# Reviewing a minibinder against an Ascaridoidea Lactamase_B domain-containing protein

The target is a Lactamase_B domain-containing protein from Ascaridoidea.

Target sequence: MNPSGQECYSIERISENVQCIRETDEWDCRPLMYLIVGDEKALLIDTGCGSGDLNKFIRSSGVISEKQKLIVLNTHNHPEQTGGNWSFSSAGKMGLSHNVENLCASGADKNYTKLRCEHYDWQVKAFKITRWLADEETILLGDSSELRNVVKVMHAPGHTPDSMILWFVGLAYISQKVACGKKVQRLLVGTTF

Starting binder: MTYLARLDDPKDLLFVLEEFEKELGAILERYKSGEMTKKQVKKNIKVMKEVINIMLENLEARS

The predicted pose of the binder on its target:
């Protein structure tokens, strides 16, 4: 791990193109975030509780290059998913940080998404959603002919009216020590009930 | 909590099915209470159907 100074986060590669980020927060939520690395862009799924500067952590980790733009997505509007959104905003929270292309949420119920949850031990710092996703919309992380660059979003208004699930392709190692082919895996990201 | 599941992994398949069971229970209660509309219920069922189809495709491909 590079020395970002953000000790509340850890990152683990779970496939060639997918990382899992864990947060050790003071509220004991222990949220998980996923980073999908495509050819030109990466997709960050959820931003945790906001214990540190998640953007700085990710950029310092070396898992994406400085030239790769970051698309940030909240699976729903709860504080454990949106708490780190401020890290991807420019000063004053009206724009996006350098090389952050969009902050995304479901377009299924924008009014619900804009509400903040009551009864949490902390307040989520202000942010602005810059891209409202349609049902069955595709997020492209590069050329669409490459499966690793294609992420599909589906509105799934069960947990909350603005909940989404995502599915996409991961690449897994299929060999022990020697160079070998890669296995294509179908991956689903959702929210526990 | 946000989760990631490998739809071709038997342990992850079980996990997703268990989450769908919880989801169906919650949907039933919320529909009965008026917290969810018929349209929202139908959308959730459609999503579950699509994910189940992907899981079936993966299981068939591995056989």
């Amino acid at each position: 791990m590079n020395p970002s100074g953000q000790e509340c986060y850890s990152i683990e590669r779970i496939s060639e193109n997918v990382q899992c980020i864990r947060e050790t927060d003071e509220w004991d939520c222990r949220p998980l975030m996923y980073l999908i690395v495509g050819d030109e862009k990466a997709l960050l799924i959820d931003t945790g509780c906001g214990s540190g500067d998640l953007n700085k952590f990710i950029r310092s980790s070396g898992v994406i290059s400085e030239k790769q733009k970051l698309i940030v997505l909240n699976t729903h509007n709860h504080p454990e998913q949106t708490g780190g959104n401020w890290s991807f905003s420019s000063a004053g929270k009206m724009g996006l940080s350098h090389n952050v292309e969009n902050l995304c949420a479901s377009g299924a119920d924008k009014n619900y998404t804009k509400l903040r949850c009551e009864h949490y031990d902390w307040q989520v710092k202000a942010f602005k959603i810059t891209r409202w996703l349609a049902d069955e919309e595709t997020i492209l992380l590069g050329d669409s002919s490459e499966l690793r660059n294609v992420v599909k979003v589906m509105h799934a208004p069960g947990h909350t009216p603005d909940s989404m699930i995502l599915w996409f392709v991961g690449l897994a190692y299929i060999s022990q020590k020697v160079a070998c082919g890669k296995k294509v895996q179908r991956l689903l990201v959702g929210t526990t009930f | 909590m946000t989760y990631l599941a490998r739809l071709d992994d038997p342990k992850d398949l079980l996990f997703v099915l268990e989450e769908f069971e919880k989801e169906l229970g919650a949907i039933l209660e919320r529909y009965k209470s008026g917290e969810m509309t018929k349209k929202q219920v139908k959308k959730n069922i459609k999503v579950m159907k699509e994910v189940i189809n992907i899981m079936l495709e993966n299981l068939e491909a591995r056989s």

All structures and outcomes here were computed, by predicting each complex and assessing its interface, and none was measured.

## M36L+N44G

With M36L+N44G, predicted binding was stronger than for the starting design, and this candidate became the running best. In the binder's loop, M36 had only grazed target P157 and G158, whereas leucine packed against target P161. Glycine at 44, in the second helix, gave up asparagine's hydrogen bonds to the backbone of target P157 and G158. Meanwhile, binder E23 and I27 settled against target G158, and E23 bonded to the backbone of target H159. Removing a side chain may have let the helices fit this loop more closely, though neither mutation was tested alone.

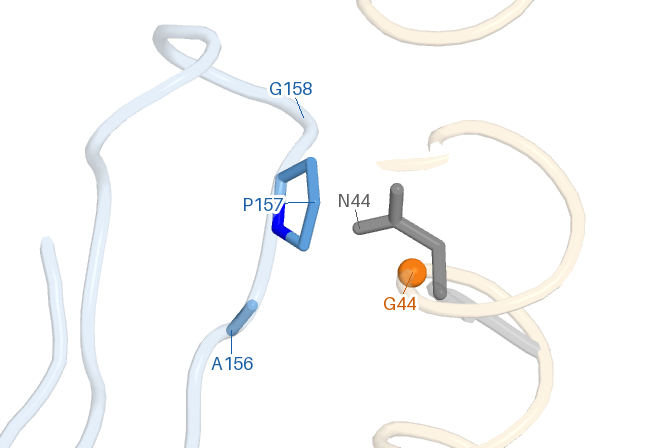
N44G beside target A156, P157 and G158, with the old side chain gray, the new one orange and target residues blue. These views use one predicted model apiece and draw its polar contacts as dashes; the text counts only contacts that most of the models share.

## R30A+L36I

R30A+L36I came out far behind the running best in the prediction. Binder R30, in the first helix, had packed against target H159 and hydrogen-bonded to the backbone there and at G158. Alanine could do neither. Isoleucine at 36 still met target P161, so the missing arginine was the likelier cause.

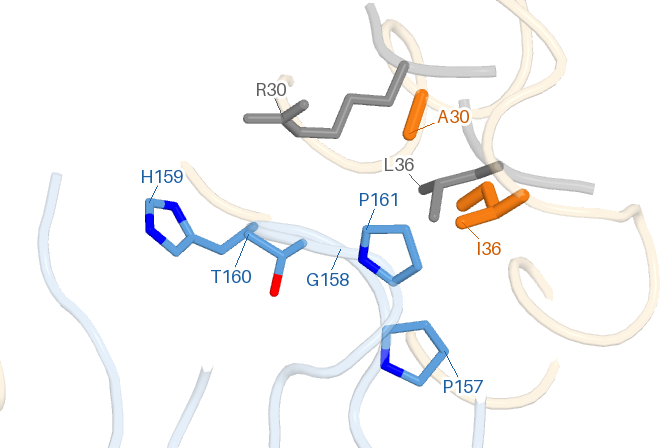
R30A and L36I near target P157 through P161.

## L4I+Q40A

L4I+Q40A left predicted binding about the same, and the running best stood. In the binder's strand, isoleucine kept leucine's packing against target I14, Y34, L187 and V189. Alanine at 40 stayed against target P157 but lost glutamine's hydrogen bond to target D109. That bond seemed dispensable, unless small gains elsewhere offset its loss.

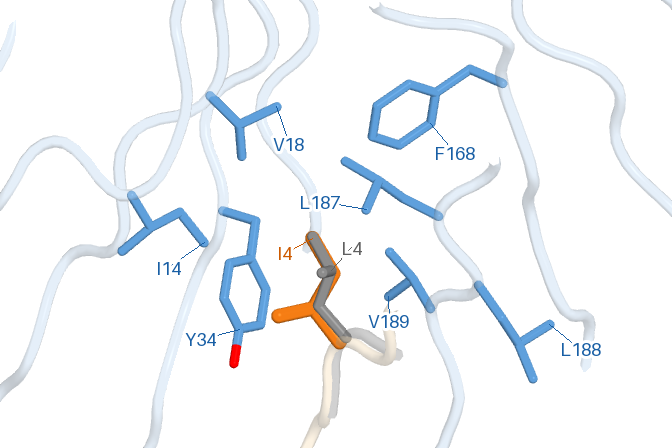
L4I among target I14, Y34, L187 and V189.

## M1F+E23K

Predicted binding weakened with M1F+E23K. Phenylalanine kept the binder's backbone pairing with target T192 and its packing on target L32, but lost contact with target R30. Lysine at 23 gave up glutamate's packing on target G158 and F193 and its bond to the H159 backbone. Lysine cannot accept hydrogen bonds as a carboxylate does, which may have contributed.

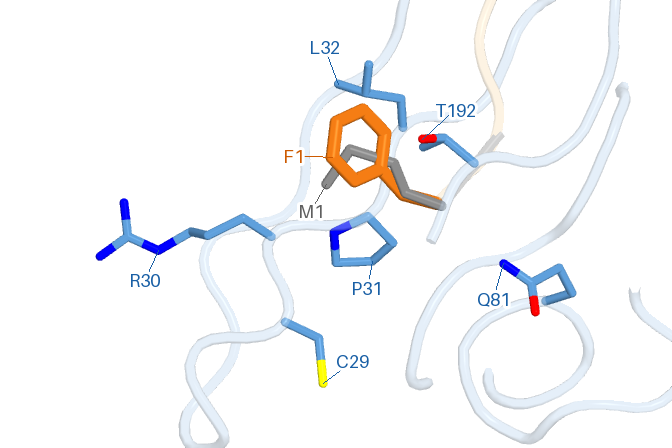
M1F near target R30, L32 and T192.

## M1L+Q40E

The M1L+Q40E candidate fell behind in the prediction. Leucine preserved the backbone bonds to target T192 but rested on target P31, leaving methionine's partners, target R30 and L32. Glutamate at binder position 40 replaced a hydrogen bond to target D109 with neighboring negative charges. Since alanine had been tolerated there, repulsion was a more plausible cost than the lost bond.

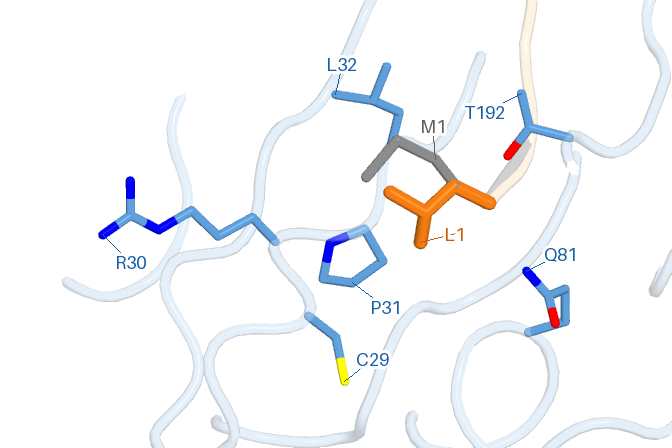
M1L near target R30, P31, L32 and T192.

## L36P+Q40E

For L36P+Q40E, predicted binding was much weaker. Binder L36 had rested on target P161, and Q40 on target P157 and D109, but neither replacement held a steady contact. Binder E23 and R30 also lost their bonds to the target H159 backbone. Proline restricts the backbone and may have reshaped the loop between the helices. New salt bridges to target E136 and R186 did not compensate.

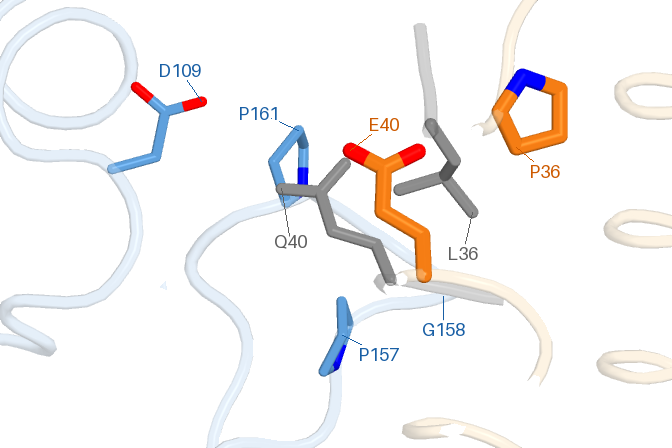
L36P and Q40E with target D109, P157, G158 and P161.

## Y3D+K22R

Y3D+K22R put the candidate far behind in the prediction. Binder Y3 had paired its backbone with target G190 and packed along G190, T191 and T192. Aspartate lost the pairing and only brushed that strand, while arginine at 22 lost lysine's contact with target F193. A short, charged residue that favors strands poorly was probably ill suited to position 3.

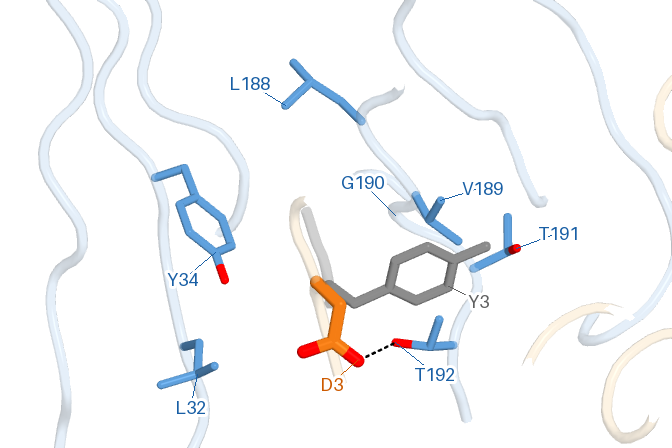
Y3D beside target L188 through T192.

## Y3W+E60K

Y3W+E60K strengthened predicted binding and became the running best, retaining M36L+N44G. Tryptophan kept the backbone pairing with target G190, extended its packing to target L188 and hydrogen-bonded to target T192. Binder E19 also bonded to target T192 and E23 to the side chain of target H159, while packing on target F193 receded. Binder position 60 made no steady target contact before or after, so the larger ring was the likelier source of the gain, although it was not isolated.

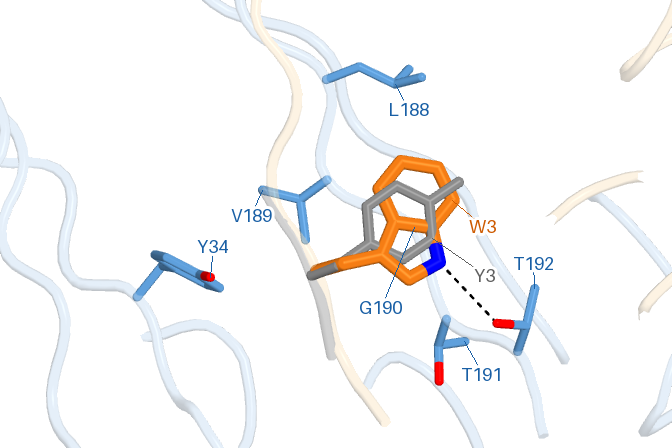
Y3W alongside target L188, G190, T191 and T192.

## W3N+E50V

Against the new running best, W3N+E50V gave weaker predicted binding. Asparagine retained the backbone pairing with target G190 but none of tryptophan's packing or its bond to target T192. Binder E23 and A26 also lost packing on target H159. Position 50 only skimmed target M154 as either residue, which pointed toward the missing ring.

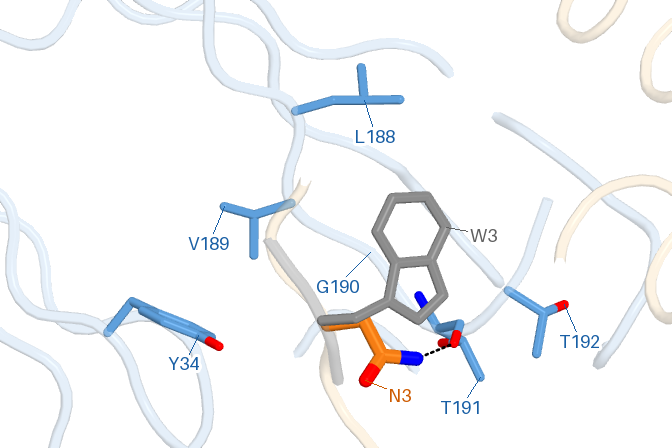
W3N beside target L188, G190, T191 and T192.

## A26V+V41A

The prediction put A26V+V41A about level with the running best, which was kept. Valine in the binder's first helix packed on target H159 just as alanine had, and binder position 41 had no steady target contact either way. There appeared to be room for valine, but little to gain.

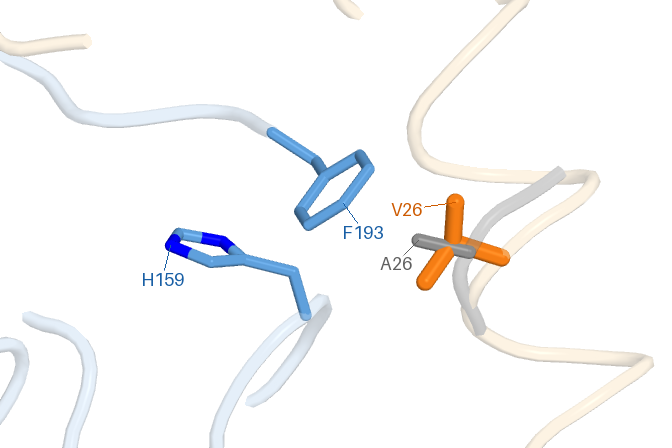
A26V near target H159 and F193.

## R6Y+E23D

R6Y+E23D came out behind in the prediction. Tyrosine in the binder's strand kept arginine's hydrogen bond to the target I14 backbone, while its packing moved from target L187 to R186. Aspartate at 23 lost glutamate's bonds to target H159 and its packing on G158, H159 and T192. The charge was unchanged, suggesting that reach mattered, though tyrosine may have shared the cost.

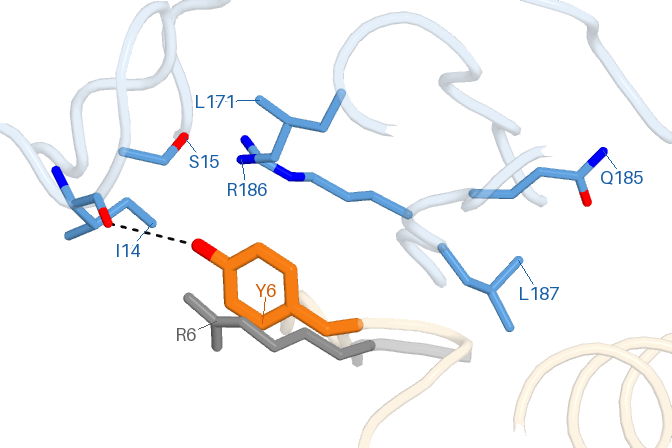
R6Y near target I14, R186 and L187.

## K43E+E50D

Predicted binding became far weaker with K43E+E50D. Binder K43, in the second helix, had formed a salt bridge with target D135 and packed on H155 and P157. Glutamate kept only the P157 contact, and aspartate at 50 lost a marginal touch on target M154. Reversing the charge that had complemented target D135 was probably the main harm.

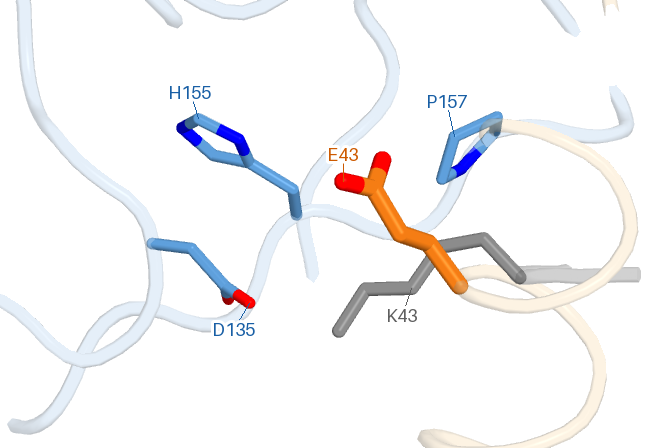
K43E with target D135, H155 and P157.

## F20Y+A26I

F20Y+A26I trailed the running best in the prediction, and the binder shifted on the target. Binder F20 had made no steady target contact, whereas tyrosine packed against and hydrogen-bonded to target Q176. Isoleucine at 26 only grazed target H159, where alanine had packed. The binder's strand lost its A5 pairing with target L188, and W3 moved toward target Q176. With so much rearranged, the contacts could not single out either mutation.

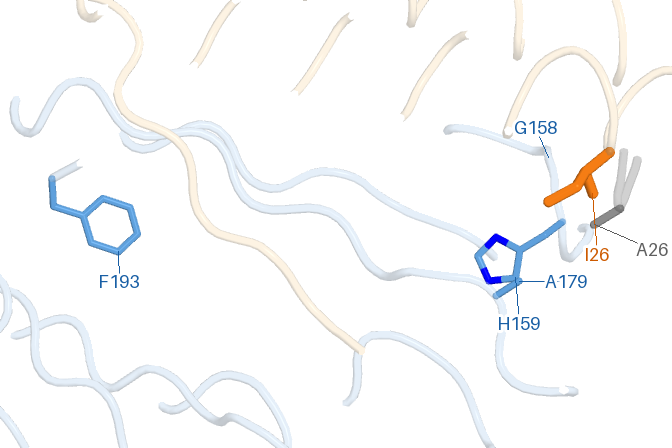
A26I near target G158, H159, A179 and F193.

## W3N+K22I

The W3N+K22I candidate had weaker predicted binding. Asparagine again kept only the backbone pairing with target G190, and binder E23 and A26 again lost contacts with target H159. Isoleucine at 22 gave up just a faint touch on target F193. Seeing the same losses with a different partner mutation suggested that tryptophan also helped seat the first helix.

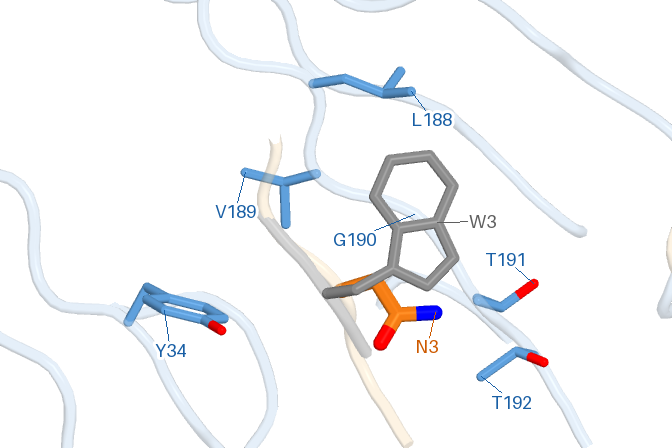
W3N along target L188 through T192.

## L4V+K43D

With L4V+K43D, the candidate finished behind in the prediction. Valine reached only target Y34, where binder L4 had also met I14, L187 and V189. Unlike isoleucine, it was apparently too small for this hydrophobic patch. Aspartate at 43, like glutamate, lost the salt bridge to target D135 and the packing on H155. Either loss could have explained the result.

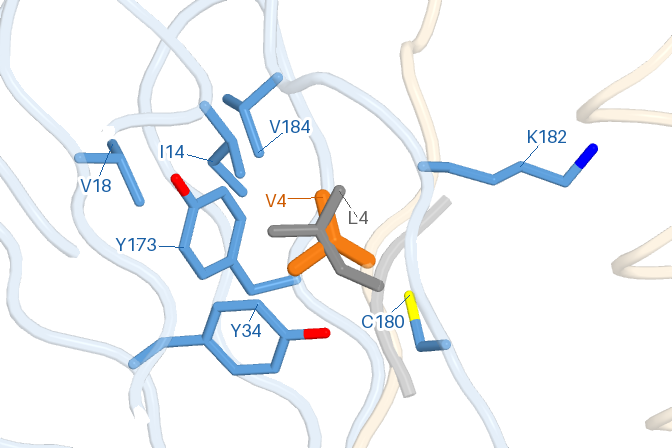
L4V near target I14, V18 and Y34.

## T2H+I27F

T2H+I27F made predicted binding much weaker. Histidine kept threonine's hydrogen bond to target D46 and added one to the target L32 backbone, but traded packing on target Y34 for D46 and T191. Phenylalanine at 27 met target G158 as isoleucine had. Elsewhere, binder W3 lost its bond to target T192, and E23 its hold on the target H159 side chain. The bulkier residues may have displaced their neighbors, but the contacts did not fully explain so large a drop.

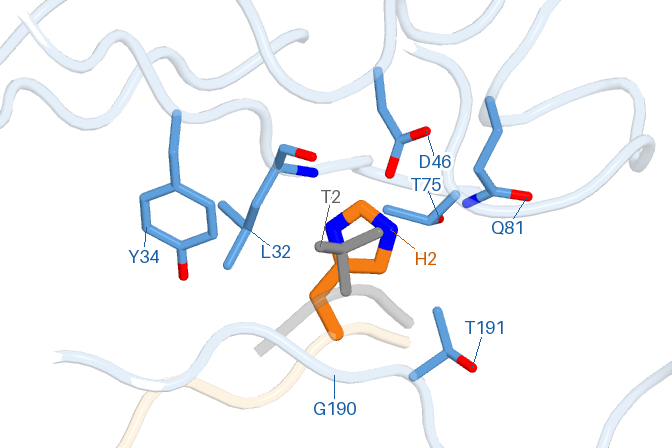
T2H among target L32, Y34, D46 and T191.

## The overall best design

The best candidate carried Y3W+M36L+N44G+E60K. It came out far ahead of the starting design in the prediction, with a confidently modelled interface.

Final binder: MTWLARLDDPKDLLFVLEEFEKELGAILERYKSGELTKKQVKKGIKVMKEVINIMLENLKARS

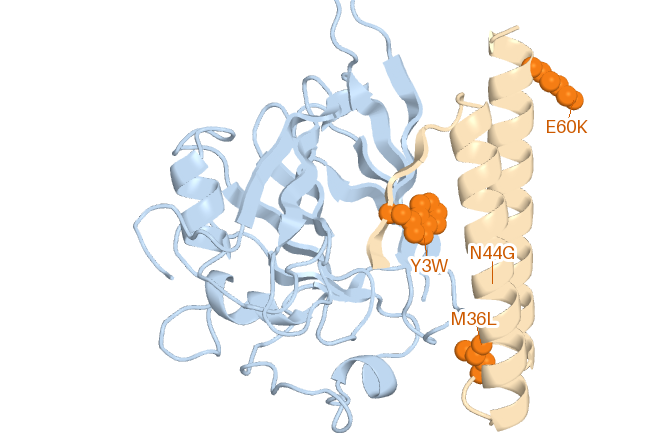
The whole final complex, with the target pale blue, the binder pale orange and side chains that differ from the start as orange spheres.

## What the predictions favor against this target

The predictions favored a binder strand whose backbone at positions 1, 3, 5 and 7 paired with target T192, G190, L188 and R186. Along it, they preferred a large aromatic at 3, especially tryptophan, and leucine or isoleucine at 4 for the hydrophobic patch around target I14 and Y34. No replacement tried improved on binder M1, T2 or R6.

At the target loop from P157 to P161, they favored long polar side chains on the binder, glutamate at 23 and arginine at 30, to bond with target H159. Alanine or valine fitted at 26, and leucine at 36 came forward together with glycine at 44. In the second helix, lysine at 43 complemented target D135, while hydrophobic V47, V51 and I54, never varied, covered target I165, L188 and W167.

The predictions disfavored candidates with acidic residues at binder positions 40 or 43, short polar residues at 3, valine at 4, lysine or aspartate at 23, alanine at 30, proline at 36, or added bulk at 2 and 27. Because every candidate combined mutations, these preferences remain inferences, best supported where they recurred, at positions 3, 23, 40 and 43.